The starting design is a helical minibinder of 94 residues, set against an SH3 domain-containing protein from Gammaproteobacteria. Every structure and binding effect described here is computed, and none has been measured.

Target sequence: MKYIVTEQHRSEYPEPISFSKGAVLAIGERYEGKEGWDNWYFCTTPGHAGGWVPGQVIERLPGEGGRALEDYCARELDVDPGELLEGGRQLNGWVWCHKGDLAGWVPLAVVRKQD

Starting design: NSEEEDELSPEEEELFERALADDMGYDEQVDAIERFMDDVERGNLKGAEALSILLQKFVQRNGDGDLSPEVEYLIVQALVAIQRAVKDYRRRRR

Predicted structure:
């Protein structure tokens, strides 16, 4: 699916959380902000300070523990209006996009489909 | 004074350096994790960074084998402590 960028987006997290399937996690609170982010949880994993993770990629274990159901990386892609992106998987209002050799999540709110 | 409250003690710095250099046995690594958890529970963000790295090294060195349930529980407790410290920090910077 091709997307064209309509608004600038910049990553604010220089060290995005990432993990492999099976990783041990601590699963914290659900995001309750004003931005319409549904099904996001603040997680920690060894080697990362923490970050917001889609609920679809994690399994809650008894207590506060969790386990990764799949590989996940929270890296966001910096984009400017007018850029053309090749998009793939969508999760919770974000789309995983490629811009040349770079890849990362882009908010659906800053792109439109290009047919 | 407040800036110094987030520093590691000289003893903790030595412990961290030994852990990075893989200069500790398994039980010593577990003890180090517990030591840094105390700092993190007091809100020491430098301790949280150190603990996260210690956990990463621990899992890299020992995680491909079966960890005991007690050690997995300790790892989760450490991650929860880090999570609380980081969440409080982000709340203040919001």
């Amino acid at each position: 699916m091709k997307y064209i960028v309509t608004e600038q987006h910049r990553s604010e997290y220089p060290e995005p959380i990432s993990f492999s399937k099976g990783a041990v996690l601590a699963i914290g609170e659900r995001y309750e902000g004003k931005e319409g982010w549904d099904n996001w949880y603040f997680c920690t994993t060894p080697g990362h300070a923490g970050g917001w993770v889609p609920g679809q990629v994690i399994e809650r274990l008894p207590g506060e523990g969790g386990r990764a159901l799949e590989d996940y990386c929270a890296r966001e892609l910096d984009v400017d209006p007018g850029e053309l992106l090749e998009g793939g998987r969508q999760l919770n209002g974000w789309v995983w996009c490629h811009k040349g050799d770079l890849a990362g999540w882009v908010p659906l709110a800053v792109v439109r489909k290009q047919d | 004074n407040s800036e110094e409250e987030d520093e590691l003690s000289p003893e903790e710095e030595e412990l961290f350096e030994r852990a990075l250099a893989d200069d500790m046995g398994y039980d010593e690594q577990v003890d180090a994790i517990e030591r840094f958890m105390d700092d993190v529970e007091r809100g020491n963000l430098k301790g949280a960074e150190a603990l996260s790295i210690l956990l990463q090294k621990f899992v890299q060195r020992n995680g491909d084998g079966d960890l005991s349930p007690e050690v997995e529980y300790l790892i989760v407790q450490a991650l929860v402590a880090i999570q609380r410290a980081v969440k409080d920090y982000r709340r203040r910077r919001r």

The binder sits on the target through helices 3 and 4. On helix 3, S52 hydrogen-bonds to the backbone of target G47 and H48, while L55, Q56 and V59 cover target P46 and G47 in the same loop. On helix 4, L79 lies across target V24 to A26 and T44 to P46, and R84 and K87 form salt bridges with target E64 and E29, respectively. Each mutant is made from, and compared with, the baseline, the best binder design so far.

The first mutant combines S52A, at the target loop, with Q83N, where the glutamine hydrogen-bonds to the backbone of target A26 and F42. By the model's reckoning, it is a much stronger binder, and it becomes the baseline. The binder repositions: A52 keeps a backbone hydrogen bond to target G47 and nestles against G47 to A49, while N83 bonds to target T44 and the F42 backbone. Binder I82 now reaches target T44 and A49. Smaller side chains may allow a closer fit, though neither mutation is isolated.

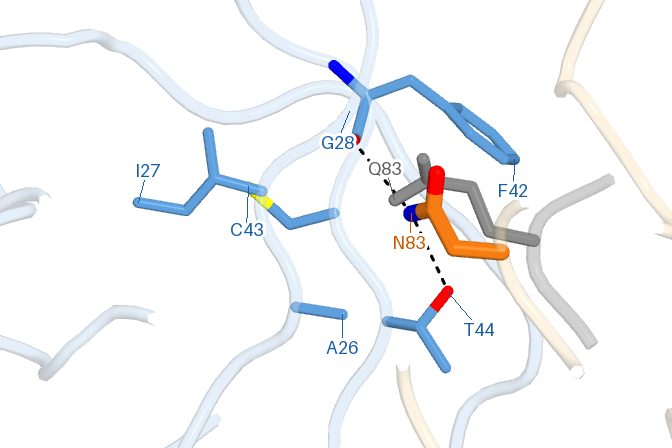
Q83N beside target A26, F42 and T44, with the old side chain gray, the new one orange and target residues blue. Throughout, dashed lines are the polar contacts of just the one model drawn; the discussion ignores those that don't recur across predictions.

E49L, I75M and L79H alter a residue with no lasting contact, one that grazes target V24, and the central leucine. Upon these mutations, the complex is predicted to form far less readily. No reliable placement emerges, plausibly because polar histidine suits the leucine's largely nonpolar site poorly.

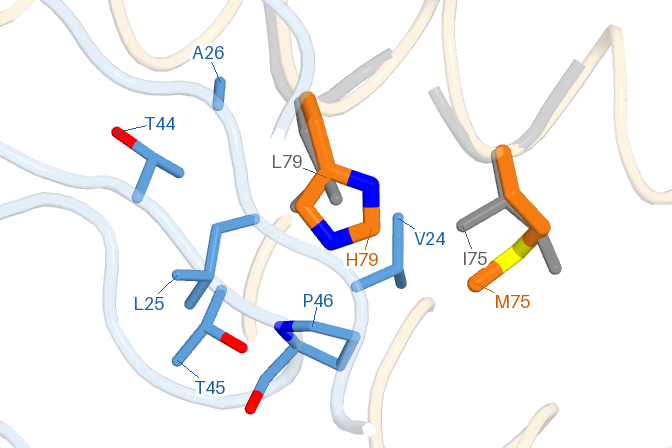
L79H and I75M overlaid on the baseline pose, near target V24, T44 and P46.

M24L changes a binder loop residue away from the interface, and N83I replaces the hydrogen-bonding partner of target F42 and T44. As modeled, the pair greatly impairs binding. I83 touches target G28 and F42 to T44, but its hydrocarbon side chain cannot reproduce the amide's hydrogen bonds, the likely cost.

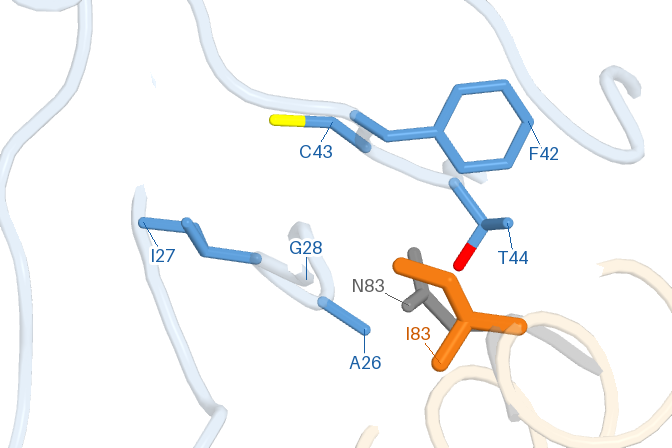
N83I beside target G28, F42, C43 and T44.

I82V trims the residue against target T44 and A49, and R84N replaces the partner of target E64. Predicted binding falls sharply. The binder shifts and neither new residue holds a contact, suggesting that length matters at one or both positions, and perhaps charge at 84.

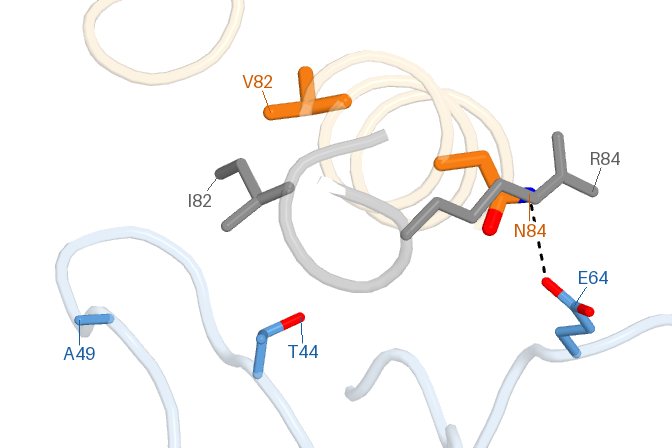
I82V and R84N with target T44, A49 and E64.

I82L and R84Q revisit those sites, together with I53V at the fringe of target G47. The model classes this mutant as strongly affinity-reducing. All three positions disengage, the binder moves, and A52 loses its backbone bond to target G47. A new salt bridge from binder E72 to target R67 evidently does not compensate.

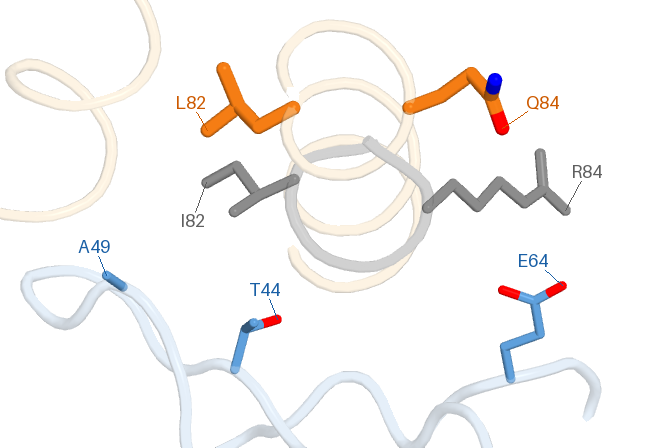
I82L and R84Q with target T44, A49 and E64.

I75V shortens the residue skimming target V24, and D88E lengthens one without a target partner. The mutant is computed to bind about as well as the baseline, which is retained. V75 brushes target V24 and P46, and binder E72 pairs with target R67, to no clear benefit. These peripheral positions appear to tolerate conservative changes.

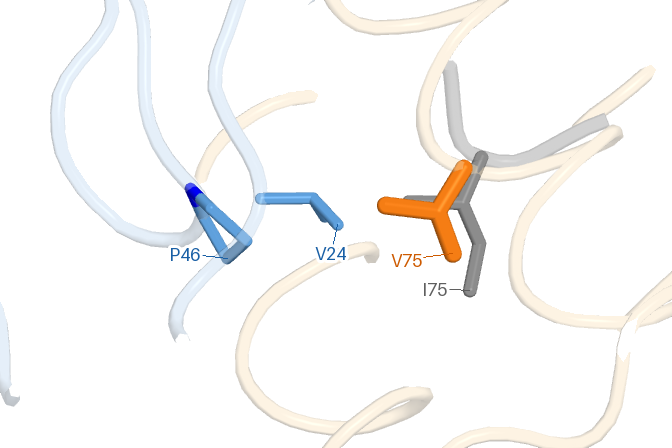
I75V near target V24 and P46.

N83A removes the amide bonded to target F42 and T44, while E11R and N62V change noncontacting residues. The complex is expected to form much less readily. The model cannot place the binder with confidence, consistent with a need for the hydrogen bonds at 83, although the distant mutations may contribute.

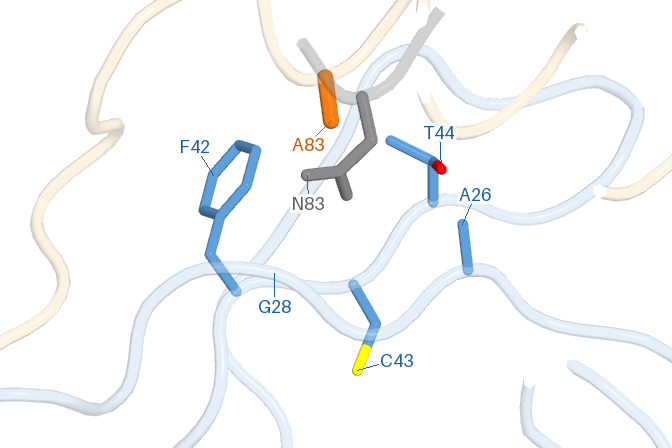
N83A beside target A26, F42 and T44.

N83H puts a polar ring at the same site, accompanied by R92K outside the interface. In the model, binding is severely impaired, and the binder's placement is uncertain. Histidine can hydrogen-bond, so the site probably selects for size and geometry as well as polarity.

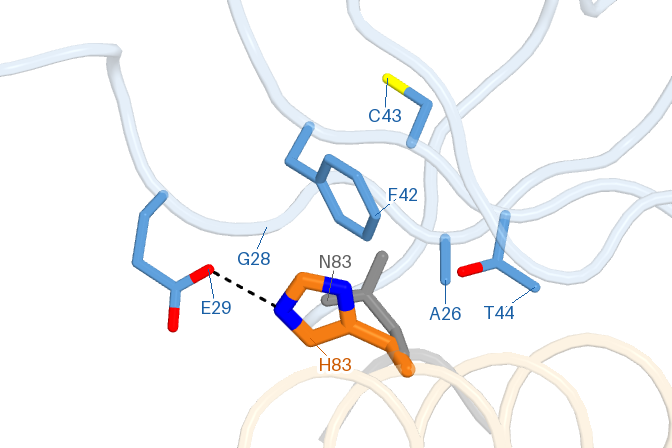
N83H beside target G28, F42 and T44.

A52R and L79Y enlarge the alanine against target G47 to A49 and the central leucine, while E49M changes a noncontacting residue. The calculation gives a large decrease in binding and no dependable pose. Either bulky side chain could crowd a closely fitted site.

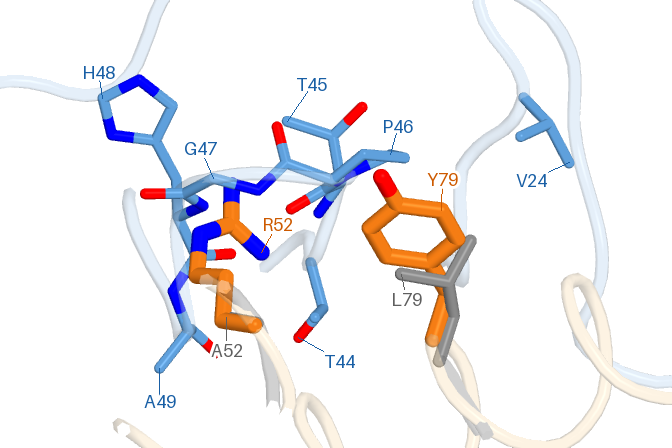
L79Y and A52R overlaid on the baseline pose, near target V24 and T44 to A49.

The next mutant carries P69A, which has no target partner, V76L, at the margin of target V24 and G65, and K87T, where the lysine now only grazes target E29 and F42. It is predicted to be affinity-enhancing, and all three mutations enter the baseline. L76 rests against target G65, while T87 remains marginal and A69 makes no contact. Leucine's longer reach is a plausible cause, but the contributions are not separated.

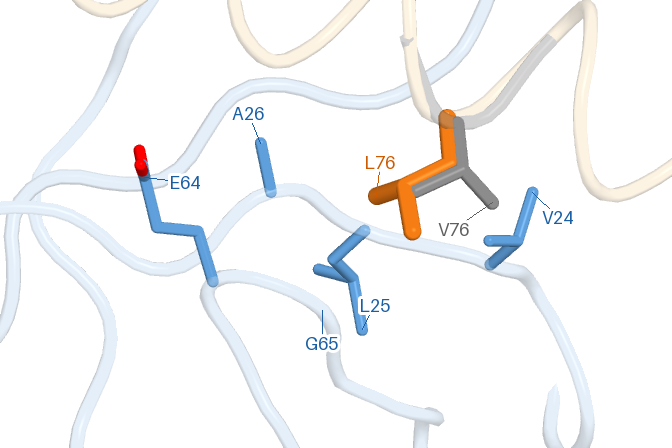
V76L near target V24, E64 and G65.

Q56N shortens the residue over target P46 and G47, while I82F and N83F place aromatic rings at two positions that meet target T44. The model reckons this a far weaker binder and finds no credible docking. The rings may be too large, and F83 also forfeits the amide's hydrogen bonds.

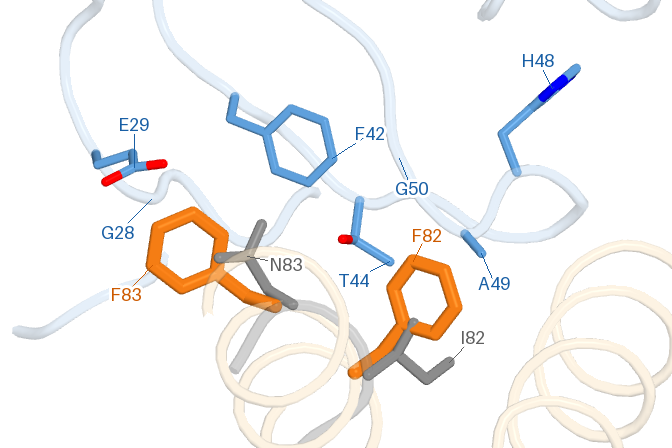
I82F and N83F overlaid on the baseline pose, near target F42, T44 and A49.

L55Y and L79H replace two leucines that meet target P46. With them, the modeled complex forms far less readily. The binding mode is unresolved, and the proline's nonpolar ring may be better served by aliphatic neighbors.

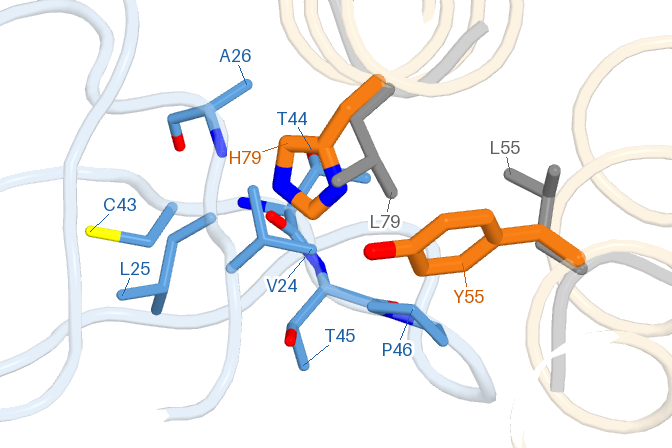
L79H and L55Y overlaid on the baseline pose, near target V24, T44 and P46.

A48G and I53A reduce binder residues that skim target A49 and G47, respectively. R90E reverses the charge of an arginine that pairs with target E29 and lies against F42. Together they appear to impair binding in the model. None of the new residues keeps a contact, and E90 would likely repel target E29.

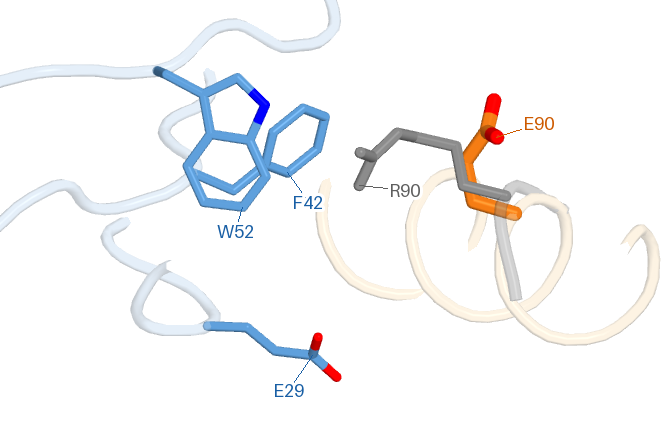
R90E with target E29, F42 and W52.

I53K introduces a charge at the edge of target G47, and L76V shortens the leucine against target G65. Computed binding drops steeply. K53 makes no lasting contact, and V76 only brushes target E64 and G65. This supports leucine at 76, but so modest a contact change does not fully explain the drop, and K53 may share responsibility.

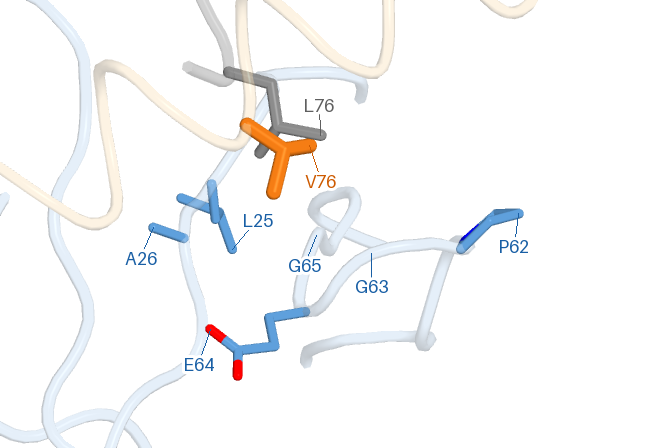
L76V near target E64 and G65.

L79H at the central site is now paired with R84K, which keeps a positive charge opposite target E64. The predicted class is strongly affinity-reducing, with no trustworthy pose. Every mutant containing H79 behaves this way, so little can be inferred about lysine at 84.

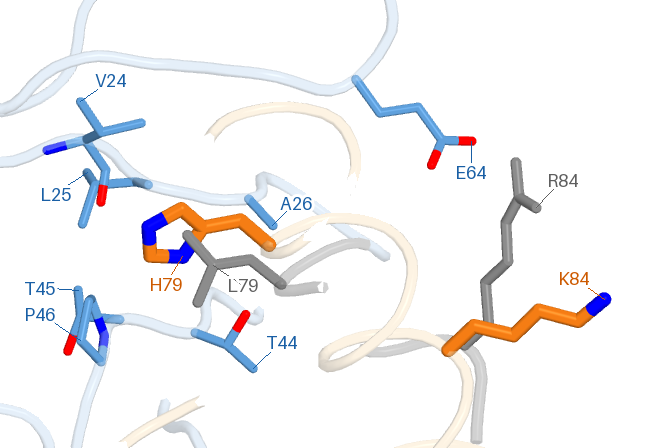
L79H and R84K with target V24, T44, P46 and E64.

L79G removes the central side chain, while L55I and V80T alter residues against target P46 and E64, respectively. By the model's estimate, this is a much weaker binder, without a well-defined position on the target. Glycine probably leaves the central patch uncovered and may also destabilize helix 4.

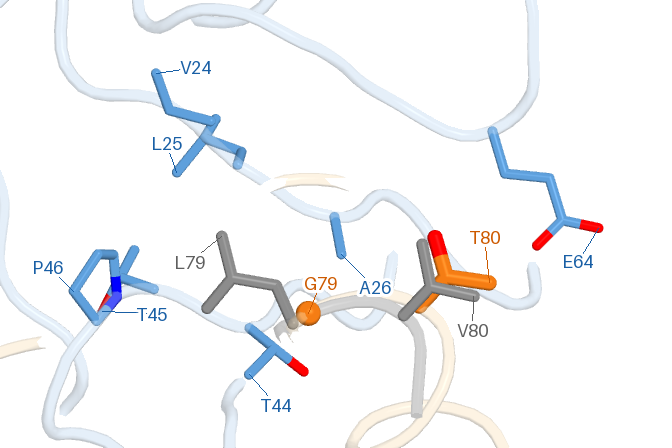
L79G and V80T with target V24, T44, P46 and E64.

L55A shrinks a contact with target P46, T87K restores lysine near target E29, and R90I replaces the arginine that bridges to E29. The complex is predicted to form less readily. A55 still touches target P46 and I90 touches F42, while K87 meets E29 without a salt bridge. Losing the charge pair at 90 is a likely cost, as with R90E.

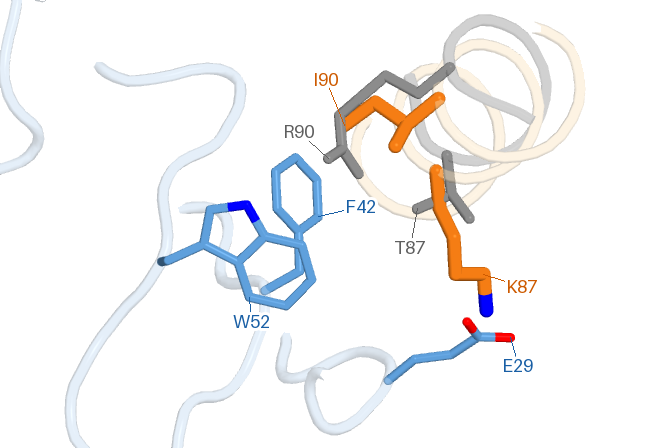
R90I and T87K with target E29, F42 and W52.

The best design overall is the tenth mutant, carrying S52A, P69A, V76L, Q83N and K87T. It is predicted to bind far better than the starting design, with a confidently modeled interface.

Final design: NSEEEDELSPEEEELFERALADDMGYDEQVDAIERFMDDVERGNLKGAEALAILLQKFVQRNGDGDLSAEVEYLILQALVAINRAVTDYRRRRR

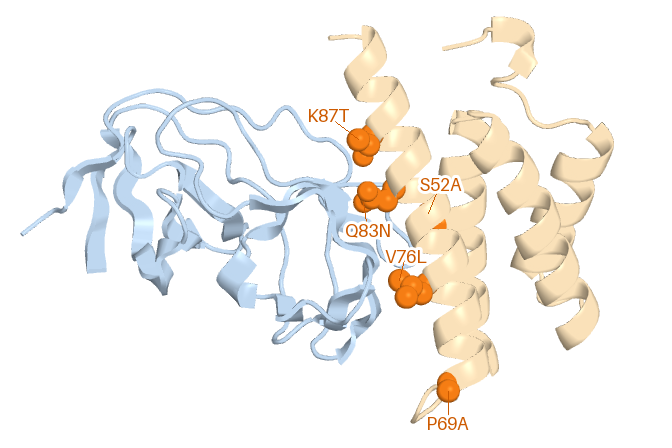
The final complex, with the target pale blue, the binder pale orange and side chains that differ from the start as orange spheres.

For this target, the predictions favor a nonpolar center bordered by well-placed polar groups. Binder L79 covers target V24, L25 and T44 to P46, and a small residue at 52, here alanine, fits the target G47 loop. Binder L55, Q56 and V59 enclose target P46, while L76, V80, I82 and V86 supply aliphatic contacts to target G65, E64, T44 and F42, respectively. Position 83 favors asparagine, whose short amide suits target T44 and the F42 backbone. Arginines meet the target's acidic residues, with R84 at E64 and R90 and R91 at E29.

The predictions disfavor rings or glycine at 79, any of the tested replacements for N83 or I82, bulk at 52, shortening at 76, and loss of positive charge at 84 or 90. Because every mutant combines several mutations, these preferences remain inferences, best supported at 79 and 83, where the pattern recurs most often.